# Mutating an antibody against an Hpt domain

The starting design is an antibody Fv that sits against the helices of an Hpt domain-containing protein from Roseobacteraceae.

Target: MIDWSHVRQLCLEVGAEDFDEVVELFFDEVADTISRIETLTDLSNLAEDMHFLKGSALSLGFSQMSQLCHEGEKAAEKGESDSVDIDAIIESYTLSKQEFLENYRLKLAA

Starting design: VH: QVQLQESGPGLVKPSETLSLTCSVSGASVKLNIWIWIRQPAGKGLEWIGRFFPFMTAVYNPSLRSRVTMSVDTSKNQFSLKLTSVTAADTAVYYCARVKLNTSEGYGGDYWGQGTLVTVSS VL: DIQMTQSPATLSASVGDRVSITCRASQSVGKRLAWYQQKPGKAPKLLIYKASSLESGVPSRFSGSGSGSEFTLTISSLQPDDFAIYYCQQSTVHTSTFGQGTKVEIK

Folding the sequences together gives this model.
């Protein structure tokens, strides 16, 4: 579910001593968007939300979430925002976040 | 003490690319969220975008097709590029740091002094 | 896109006056609202964040209130240093918008 080789590369770029703090800030940034789309009734900005979540998912190697957000972005750009499976995106985020937080320190230990 | 300073050319020709750099001291560029704002002479403030390094930047929709932000962690700097400029892009450009303890807002607590960019033939 | 409307556009007042500036959002922004002071030739200075939290080093005569779509900046006793332009800013989620500004000037 998570591309750990990409996560290792990100950790090298950030620096191991700062990585925990960057992870915390990352999820703080994403949480606002996830919370908003959970209750969203005005879909006019959905393409922008999908674009942000796609890039965020790519940054932490959340491959499934990234693909779902990419498909959502394309659908929203075509005026088909109603067809975007927001619940699937939130579920993928929740599962990927849990797997990441439980394992990343172990996976990145040298 | 956090200090930010904008740098770049003061004059840019129409249709070319405006490029600005913000140099940061007293804080790590990779541990903070950064914003660019501009202000045409005698006018209000216009938000350009918000950037956390290693994440996708968020841009003002009216500028999104022409703007990119990037980071150079080795120099502790972040940058703005705005393509295909016109006279309407003439403004004072500011970089700022988002106050990280304000999960209910992304206000700027430290600002650079601003740099005037003029778009003229 | 969220529009921020400030009122009044210009406010004439005397030293010692209590003044208030209102900022309205076209849709709810929760408490994601900041207030800035800007003097000519200077960068904006943060006064209030999270709608009502006073930034460090800002005089206690400044206060912010409101949530959702209507916000107020109050200066309890205007000082000579307070004649400036004031901006509100929302920064929800993926957009940020400033109000058009309120000029506070000497009556």
């Amino acid at each position: 579910m998570i591309d750990w080789s990409h996560v290792r590369q990100l950790c090298l770029e950030v620096g191991a001593e700062d990585f925990d703090e960057v992870v915390e800030l990352f999820f703080d940034e994403v949480a606002d968007t996830i919370s908003r789309i959970e209750t969203l009734t005005d879909l006019s900005n959905l393409a922008e939300d999908m674009h942000f979540l796609k890039g965020s998912a790519l940054s932490l190697g959340f491959s499934q979430m990234s693909q779902l957000c990419h498909e959502g972005e394309k659908a929203a750009e075509k005026g088909e925002s109603d067809s975007v499976d927001i619940d699937a995106i939130i579920e993928s985020y929740t599962l990927s976040k849990q797997e990441f937080l439980e394992n990343y320190r172990l996976k990145l230990a040298a | 003490q956090v200090q930010l300073q904008e740098s770049g050319p003061g004059l840019v020709k129409p249709s070319e690319t405006l490029s600005l750099t913000c140099s940061v001291s007293g804080a790590s560029v990779k541990l903070n969220i950064w914003i660019w704002i501009r202000q045409p002479a005698g006018k209000g403030l216009e938000w350009i975008g918000r950037f956390f390094p290693f994440m996708t930047a968020v841009y003002n929709p009216s500028l999104r097709s022409r703007v990119t932000m990037s980071v150079d962690t080795s120099k502790n700097q972040f940058s703005l590029k705005l393509t295909s400029v016109t006279a309407a892009d003439t403004a004072v450009y500011y970089c700022a740091r988002v106050k990280l303890n304000t999960s209910e807002g992304y206000g700027g607590d430290y600002w650079g002094q601003g740099t005037l960019v003029t778009v003229s033939s | 896109d969220i529009q921020m409307t400030q009122s009044p556009a210009t406010l004439s007042a005397s030293v010692g006056d209590r003044v208030s500036i209102t900022c309205r959002a076209s849709q709810s922004v929760g408490k994601r609202l900041a207030w800035y002071q800007q003097k000519p030739g200077k960068a904006p200075k943060l006064l209030i964040y999270k709608a009502s939290s006073l930034e460090s080093g800002v005089p206690s005569r400044f206060s912010g209130s409101g949530s959702g779509s209507e916000f107020t900046l109050t200066i309890s006793s205007l000082q000579p240093d307070d004649f400036a332009i004031y901006y509100c800013q929302q920064s929800t989620v993926h957009t940020s918008t400033f109000g058009q500004g309120t000029k506070v000037e000497i009556k």

With each chain numbered sequentially, heavy Phe52, Phe54 and Met55 cover a hydrophobic patch that includes target Val22, Leu25, Phe26 and Phe52. Around it, heavy Lys30, Arg50 and Arg64 and light Arg32 form salt bridges to target Asp18, Glu29, Glu48 and Asp32, respectively.

All structures and binding effects here come from computation, not experiment. Each design is compared with the parent sequence, the best so far.

## Heavy L31T and S103D, light R32I and H94D

Problem: Heavy Leu31 touches target Asp18 and Glu21, heavy Ser103 grazes Asp32, light Arg32 pairs with Asp32, and light His94 hydrogen-bonds to Asp49. What do these four mutations do?

Solution: The design ranks worse and cannot be placed reliably. Adding two acids and removing an arginine probably suits this acidic surface poorly.

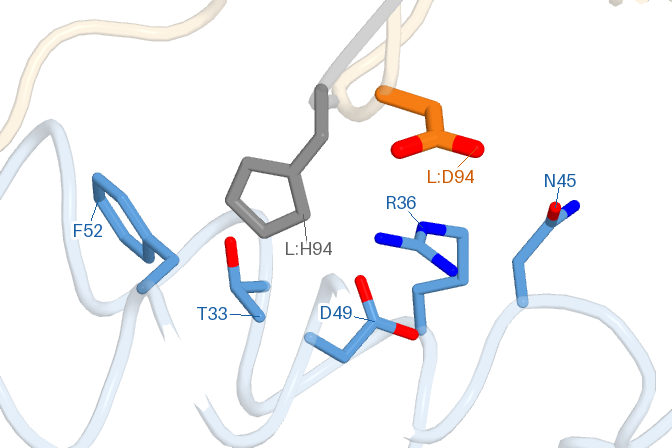
Light H94D near target Asp49 and Phe52, with the old side chain gray, the new one orange and the target blue. These views use one predicted model apiece and draw its polar contacts as dashes; the description keeps to bonds found in a majority of the models.

## Heavy L31D, F52W, L100I and Y106P

Problem: Heavy Leu31 meets target Asp18 and Glu21, heavy Phe52 covers Val22, Leu25 and Phe26, heavy Leu100 brushes Leu25, and heavy Tyr106 engages Glu29 and Asp32. Can all four change?

Solution: The set is predicted to destabilize the complex greatly, leaving its geometry uncertain. Charge repulsion, crowding or a lost tyrosine hydrogen bond could each contribute.

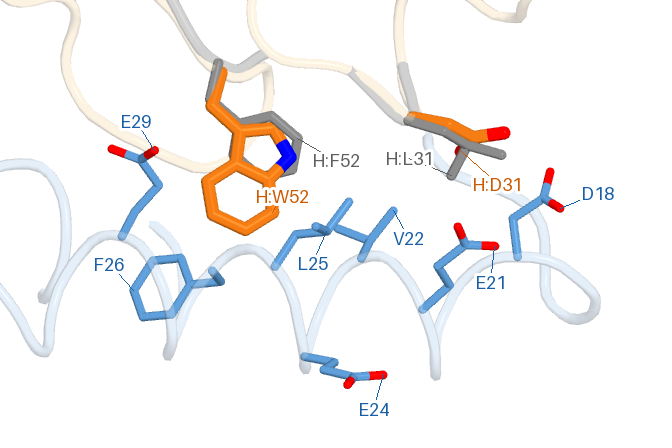
Heavy F52W and L31D, overlaid on the parent's pose, near target Asp18, Glu21, Leu25 and Phe26.

## Heavy F54V

Problem: Heavy Phe54 rests on target Leu10 and Val14, with a backbone hydrogen bond to Ser59. How does valine compare?

Solution: It is predicted to diminish binding. Valine keeps the backbone bond and touches target Leu10, Val22 and Phe26, but loses Val14, while heavy Phe52 loses Val22. It likely fills the space less well.

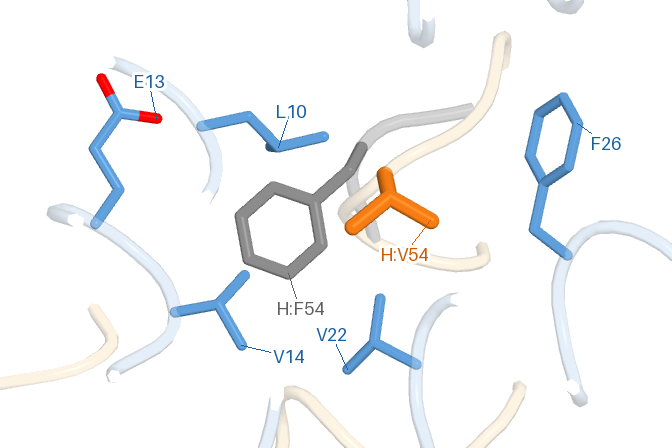
Heavy F54V among target Leu10, Val14, Val22 and Phe26.

## Heavy K30L

Problem: Heavy Lys30 pairs with target Asp18 and hydrogen-bonds to the Val14 backbone. What happens with leucine?

Solution: The design ranks worse. Leucine only skims target Glu13 and Val22, and new packing elsewhere apparently cannot replace both polar bonds.

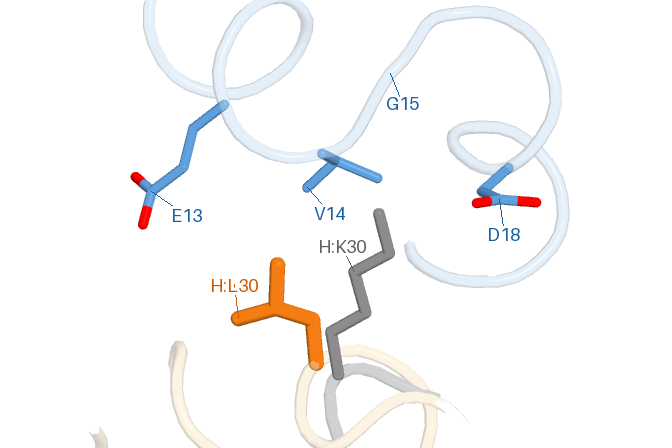
Heavy K30L beside target Val14 and Asp18.

## Heavy F54D

Problem: The heavy Phe54 ring lies against target Leu10 and Val14. How does aspartate fare there?

Solution: Binding is predicted to diminish sharply, and no dependable pose emerges. Burying a charge among hydrocarbon side chains is probably costly.

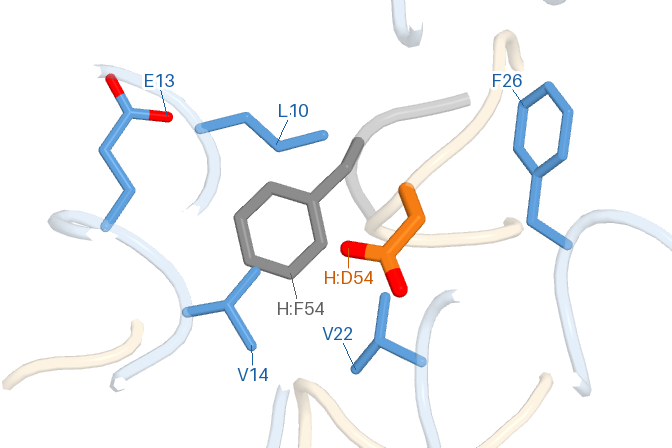
Heavy F54D, overlaid on the parent's pose, near target Leu10 and Val14.

## Heavy F54G

Problem: Glycine removes the ring touching target Leu10 and Val14 but could retain the backbone bond to Ser59. Is that enough?

Solution: This design ranks far worse, with its placement unresolved. No charge is added, so lost packing or a looser loop is the likely cause.

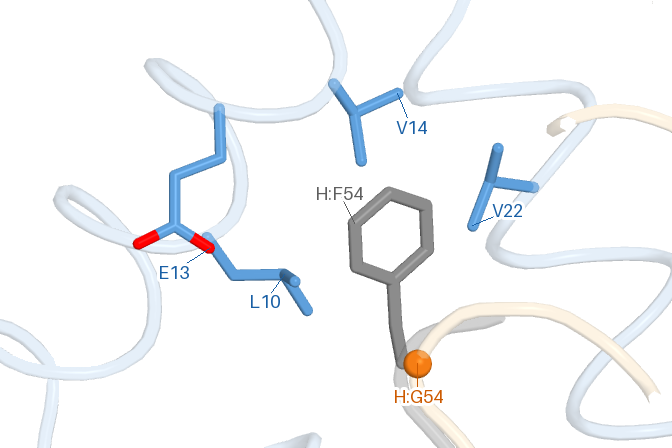
Heavy F54G near target Leu10 and Val14.

## Heavy K30R

Problem: Heavy Lys30 links to target Asp18 and the Val14 backbone. Does arginine serve the same purpose?

Solution: The mutation is predicted to destabilize the complex. Arginine hydrogen-bonds to the target's Glu13 and Val14 backbones but gives up Asp18. Leucine loses that salt bridge too, suggesting it matters more than charge alone.

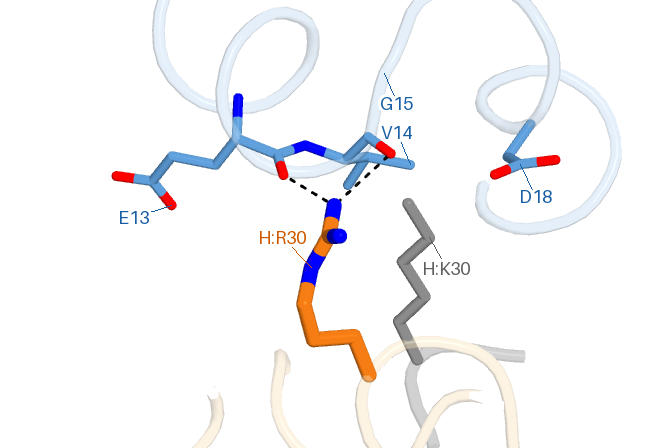
Heavy K30R beside target Glu13, Val14 and Asp18.

## Light R32K

Problem: Light Arg32 forms a salt bridge with target Asp32. What changes with lysine?

Solution: The ranking is about the same, and the parent sequence stays. Lysine keeps the bridge, so either base seems adequate, although heavy Leu31 slips off target Glu21.

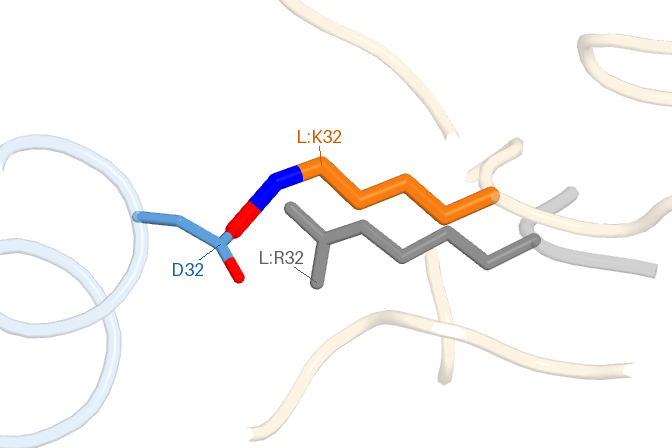
Light R32K with target Asp32.

## Light H94L

Problem: Light His94 touches and hydrogen-bonds to target Asp49. What does a nonpolar side chain do here?

Solution: It is predicted to boost binding and joins the parent sequence. Leucine leans on target Phe52, while light Val93 loses Thr33. Covering an aromatic ring plausibly outweighs a hydrogen bond that water can also supply.

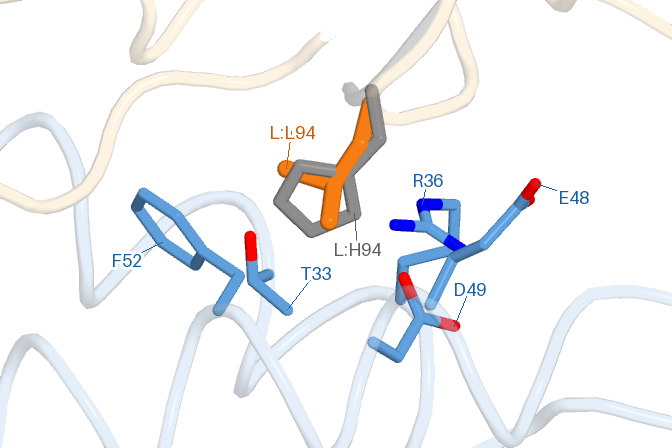
Light H94L near target Asp49 and Phe52.

## Heavy L31I, I33Q, R50Y and S103Y

Problem: Heavy Leu31 now touches target Glu21, heavy Ile33 grazes Glu29, heavy Arg50 pairs with Glu29, and heavy Ser103 skims Asp28 and Asp32. How does replacing them play out?

Solution: The design ranks far worse, without a trustworthy pose. Losing the Glu29 salt bridge is one suspect, though no mutation is tested alone.

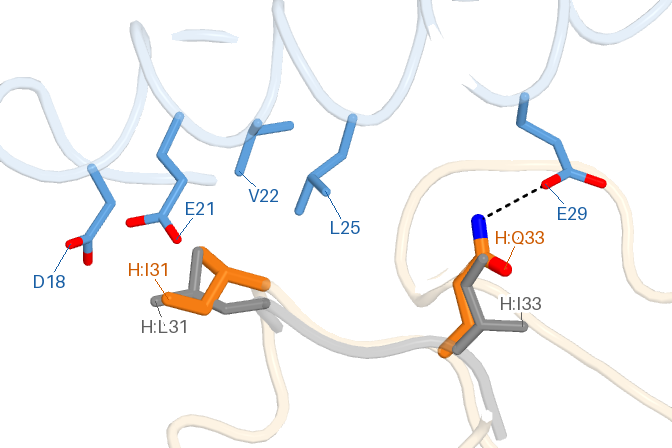
Heavy L31I and I33Q near target Glu21 and Glu29.

## Heavy I33N

Problem: Heavy Ile33 makes only faint contact with target Glu29. What does asparagine change?

Solution: It is predicted to stabilize the complex and is carried forward. Asparagine hydrogen-bonds to Glu29, probably a better match for a carboxylate than isoleucine's hydrocarbon.

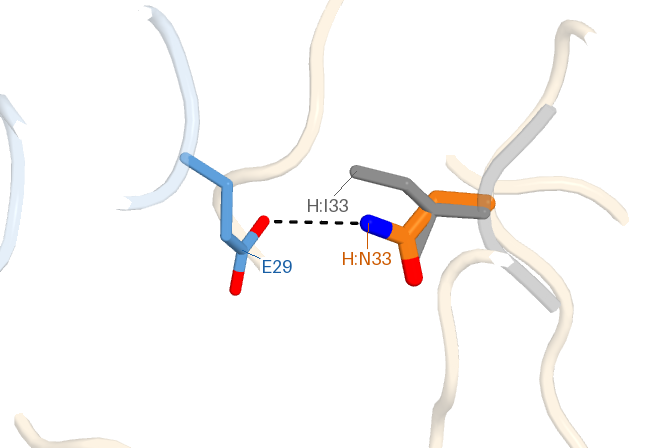
Heavy I33N with target Glu29.

## Heavy T56P

Problem: Heavy Thr56 lightly brushes target His51, Phe52, Gly55 and Ser56. How does rigid proline compare?

Solution: Predicted binding is essentially unchanged, so the parent sequence stands. Proline settles against target Phe52 and Gly55, and heavy Tyr106 gains contact with Glu29, without evident benefit.

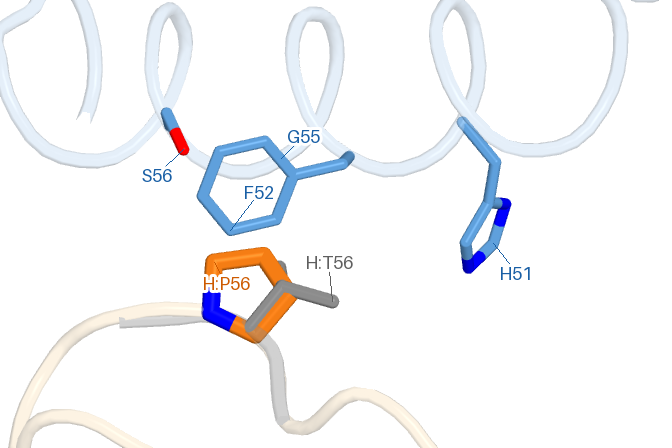
Heavy T56P near target Phe52 and Gly55.

## Heavy F54Y, M55L, T56P and L100R

Problem: Heavy Phe54 now touches target Leu10, Glu13, Val14 and Phe26, and heavy Met55 meets Phe26, Glu29 and Phe52. Heavy Thr56 makes glancing contacts and Leu100 no steady ones. What does this combination do?

Solution: It ranks better, and all four mutations enter the parent sequence. Heavy Tyr54 meets target Val14 and Val22, heavy Leu55 adds Val30 and Ser56, heavy Pro56 meets Phe52 and Gly55, and heavy Arg100 reaches Leu25. Fuller packing may explain the gain. Proline alone is neutral, and the others cannot be credited separately.

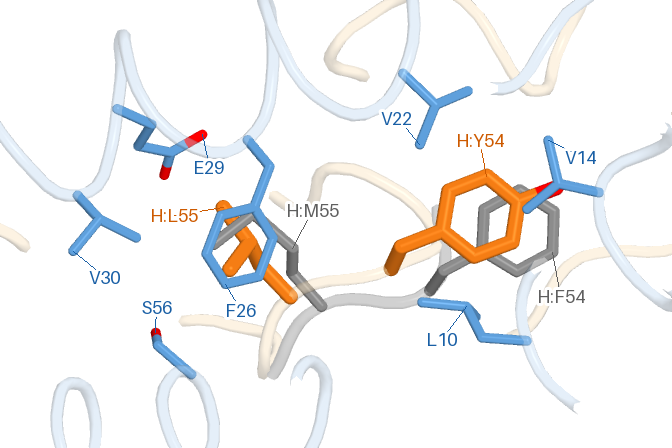
Heavy F54Y and M55L among target Val14, Val22, Phe26 and Val30.

## Heavy L55E, R100L and Y106R, light R32K

Problem: Heavy Leu55 nestles by target Phe26, Glu29 and Phe52, heavy Arg100 touches Leu25, heavy Tyr106 engages Glu29 and Asp32, and light Arg32 pairs with Asp32. What follows from rearranging the charges?

Solution: The complex is predicted to be much less stable, and its pose is unclear. Light R32K is neutral in an earlier design, pointing toward the heavy mutations, perhaps the glutamate beside target Glu29.

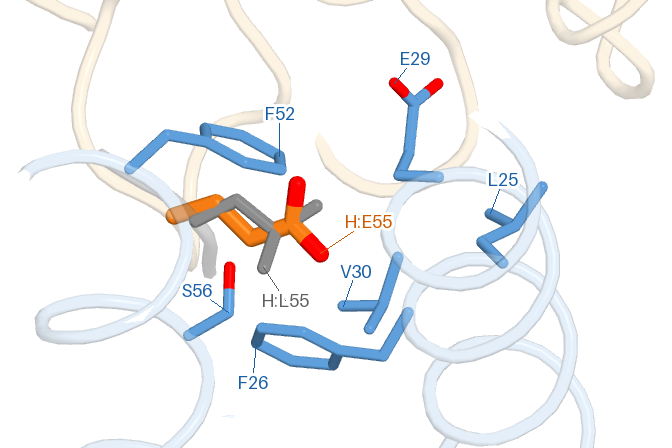
Heavy L55E near target Phe26, Glu29 and Phe52.

## Heavy N33D, F52Q and L55D, light L94G

Problem: Heavy Asn33 bonds to target Glu29, heavy Phe52 and Leu55 flank Phe26, and light Leu94 now touches Glu48, Asp49 and Phe52. How do these substitutions fare?

Solution: They are predicted to diminish binding severely, with no convincing placement. Three hydrophobic side chains vanish and two acids arrive near Glu29, both plausible costs.

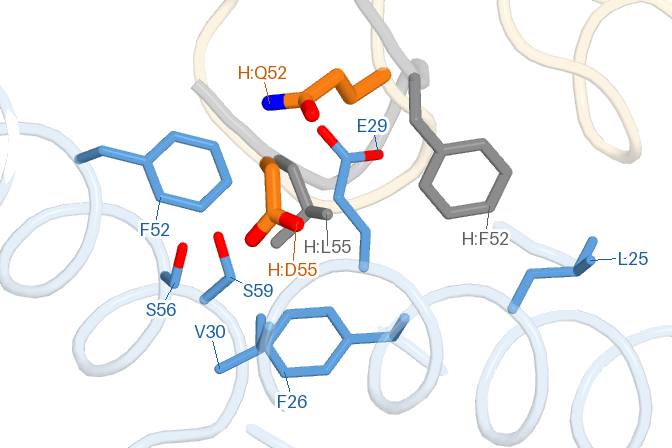
Heavy L55D and F52Q, overlaid on the parent's pose, near target Leu25, Phe26 and Glu29.

## Heavy L55I

Problem: Heavy Leu55 contacts target Phe26, Glu29, Val30, Phe52 and Ser56. Does its isomer behave alike?

Solution: Isoleucine ranks worse. It loses target Val30 and Ser56, while heavy Tyr106 loses Glu29 and light Val93 loses Arg36. Branching nearer the backbone probably fits less well.

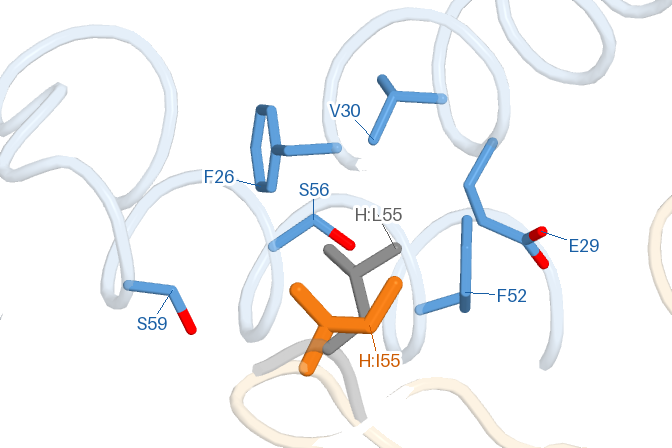
Heavy L55I among target Phe26, Val30, Phe52 and Ser56.

## What this target wants

The best design carries heavy I33N, F54Y, M55L, T56P and L100R with light H94L. It ranks far better than the start, with a confidently predicted interface.

Best design: VH: QVQLQESGPGLVKPSETLSLTCSVSGASVKLNNWIWIRQPAGKGLEWIGRFFPYLPAVYNPSLRSRVTMSVDTSKNQFSLKLTSVTAADTAVYYCARVKRNTSEGYGGDYWGQGTLVTVSS VL: DIQMTQSPATLSASVGDRVSITCRASQSVGKRLAWYQQKPGKAPKLLIYKASSLESGVPSRFSGSGSGSEFTLTISSLQPDDFAIYYCQQSTVLTSTFGQGTKVEIK

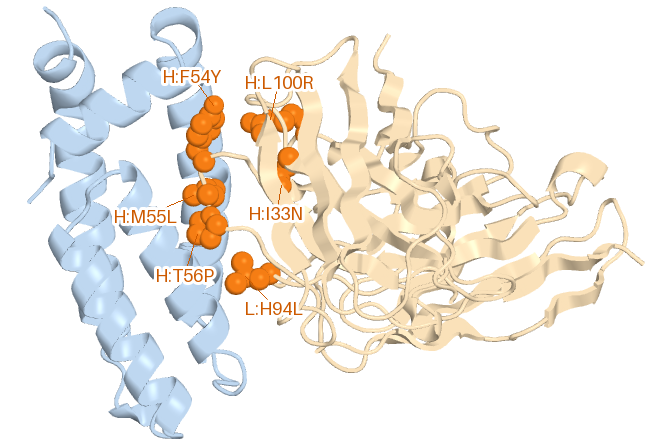
The whole complex, with the target pale blue, the binder pale orange and mutated side chains as orange spheres.

The predictions favor a well-filled hydrophobic center: aromatic rings at heavy 52 and 54, leucine at heavy 55, and leucine at light 94 against target Phe52. The evidence is most direct for heavy 54 and 55 and light 94, since heavy 52 changes only in groups.

At the acidic rim, they favor lysine at heavy 30 for target Asp18, asparagine at heavy 33 for Glu29, and either arginine or lysine at light 32 for Asp32. The best design also retains heavy Arg50, Arg64 and Tyr106 as partners for target acids.

The modelled results argue against shrinking heavy 54, putting isoleucine at heavy 55, giving up the Asp18 salt bridge, or placing acids in the hydrophobic patch or beside the target's carboxylates.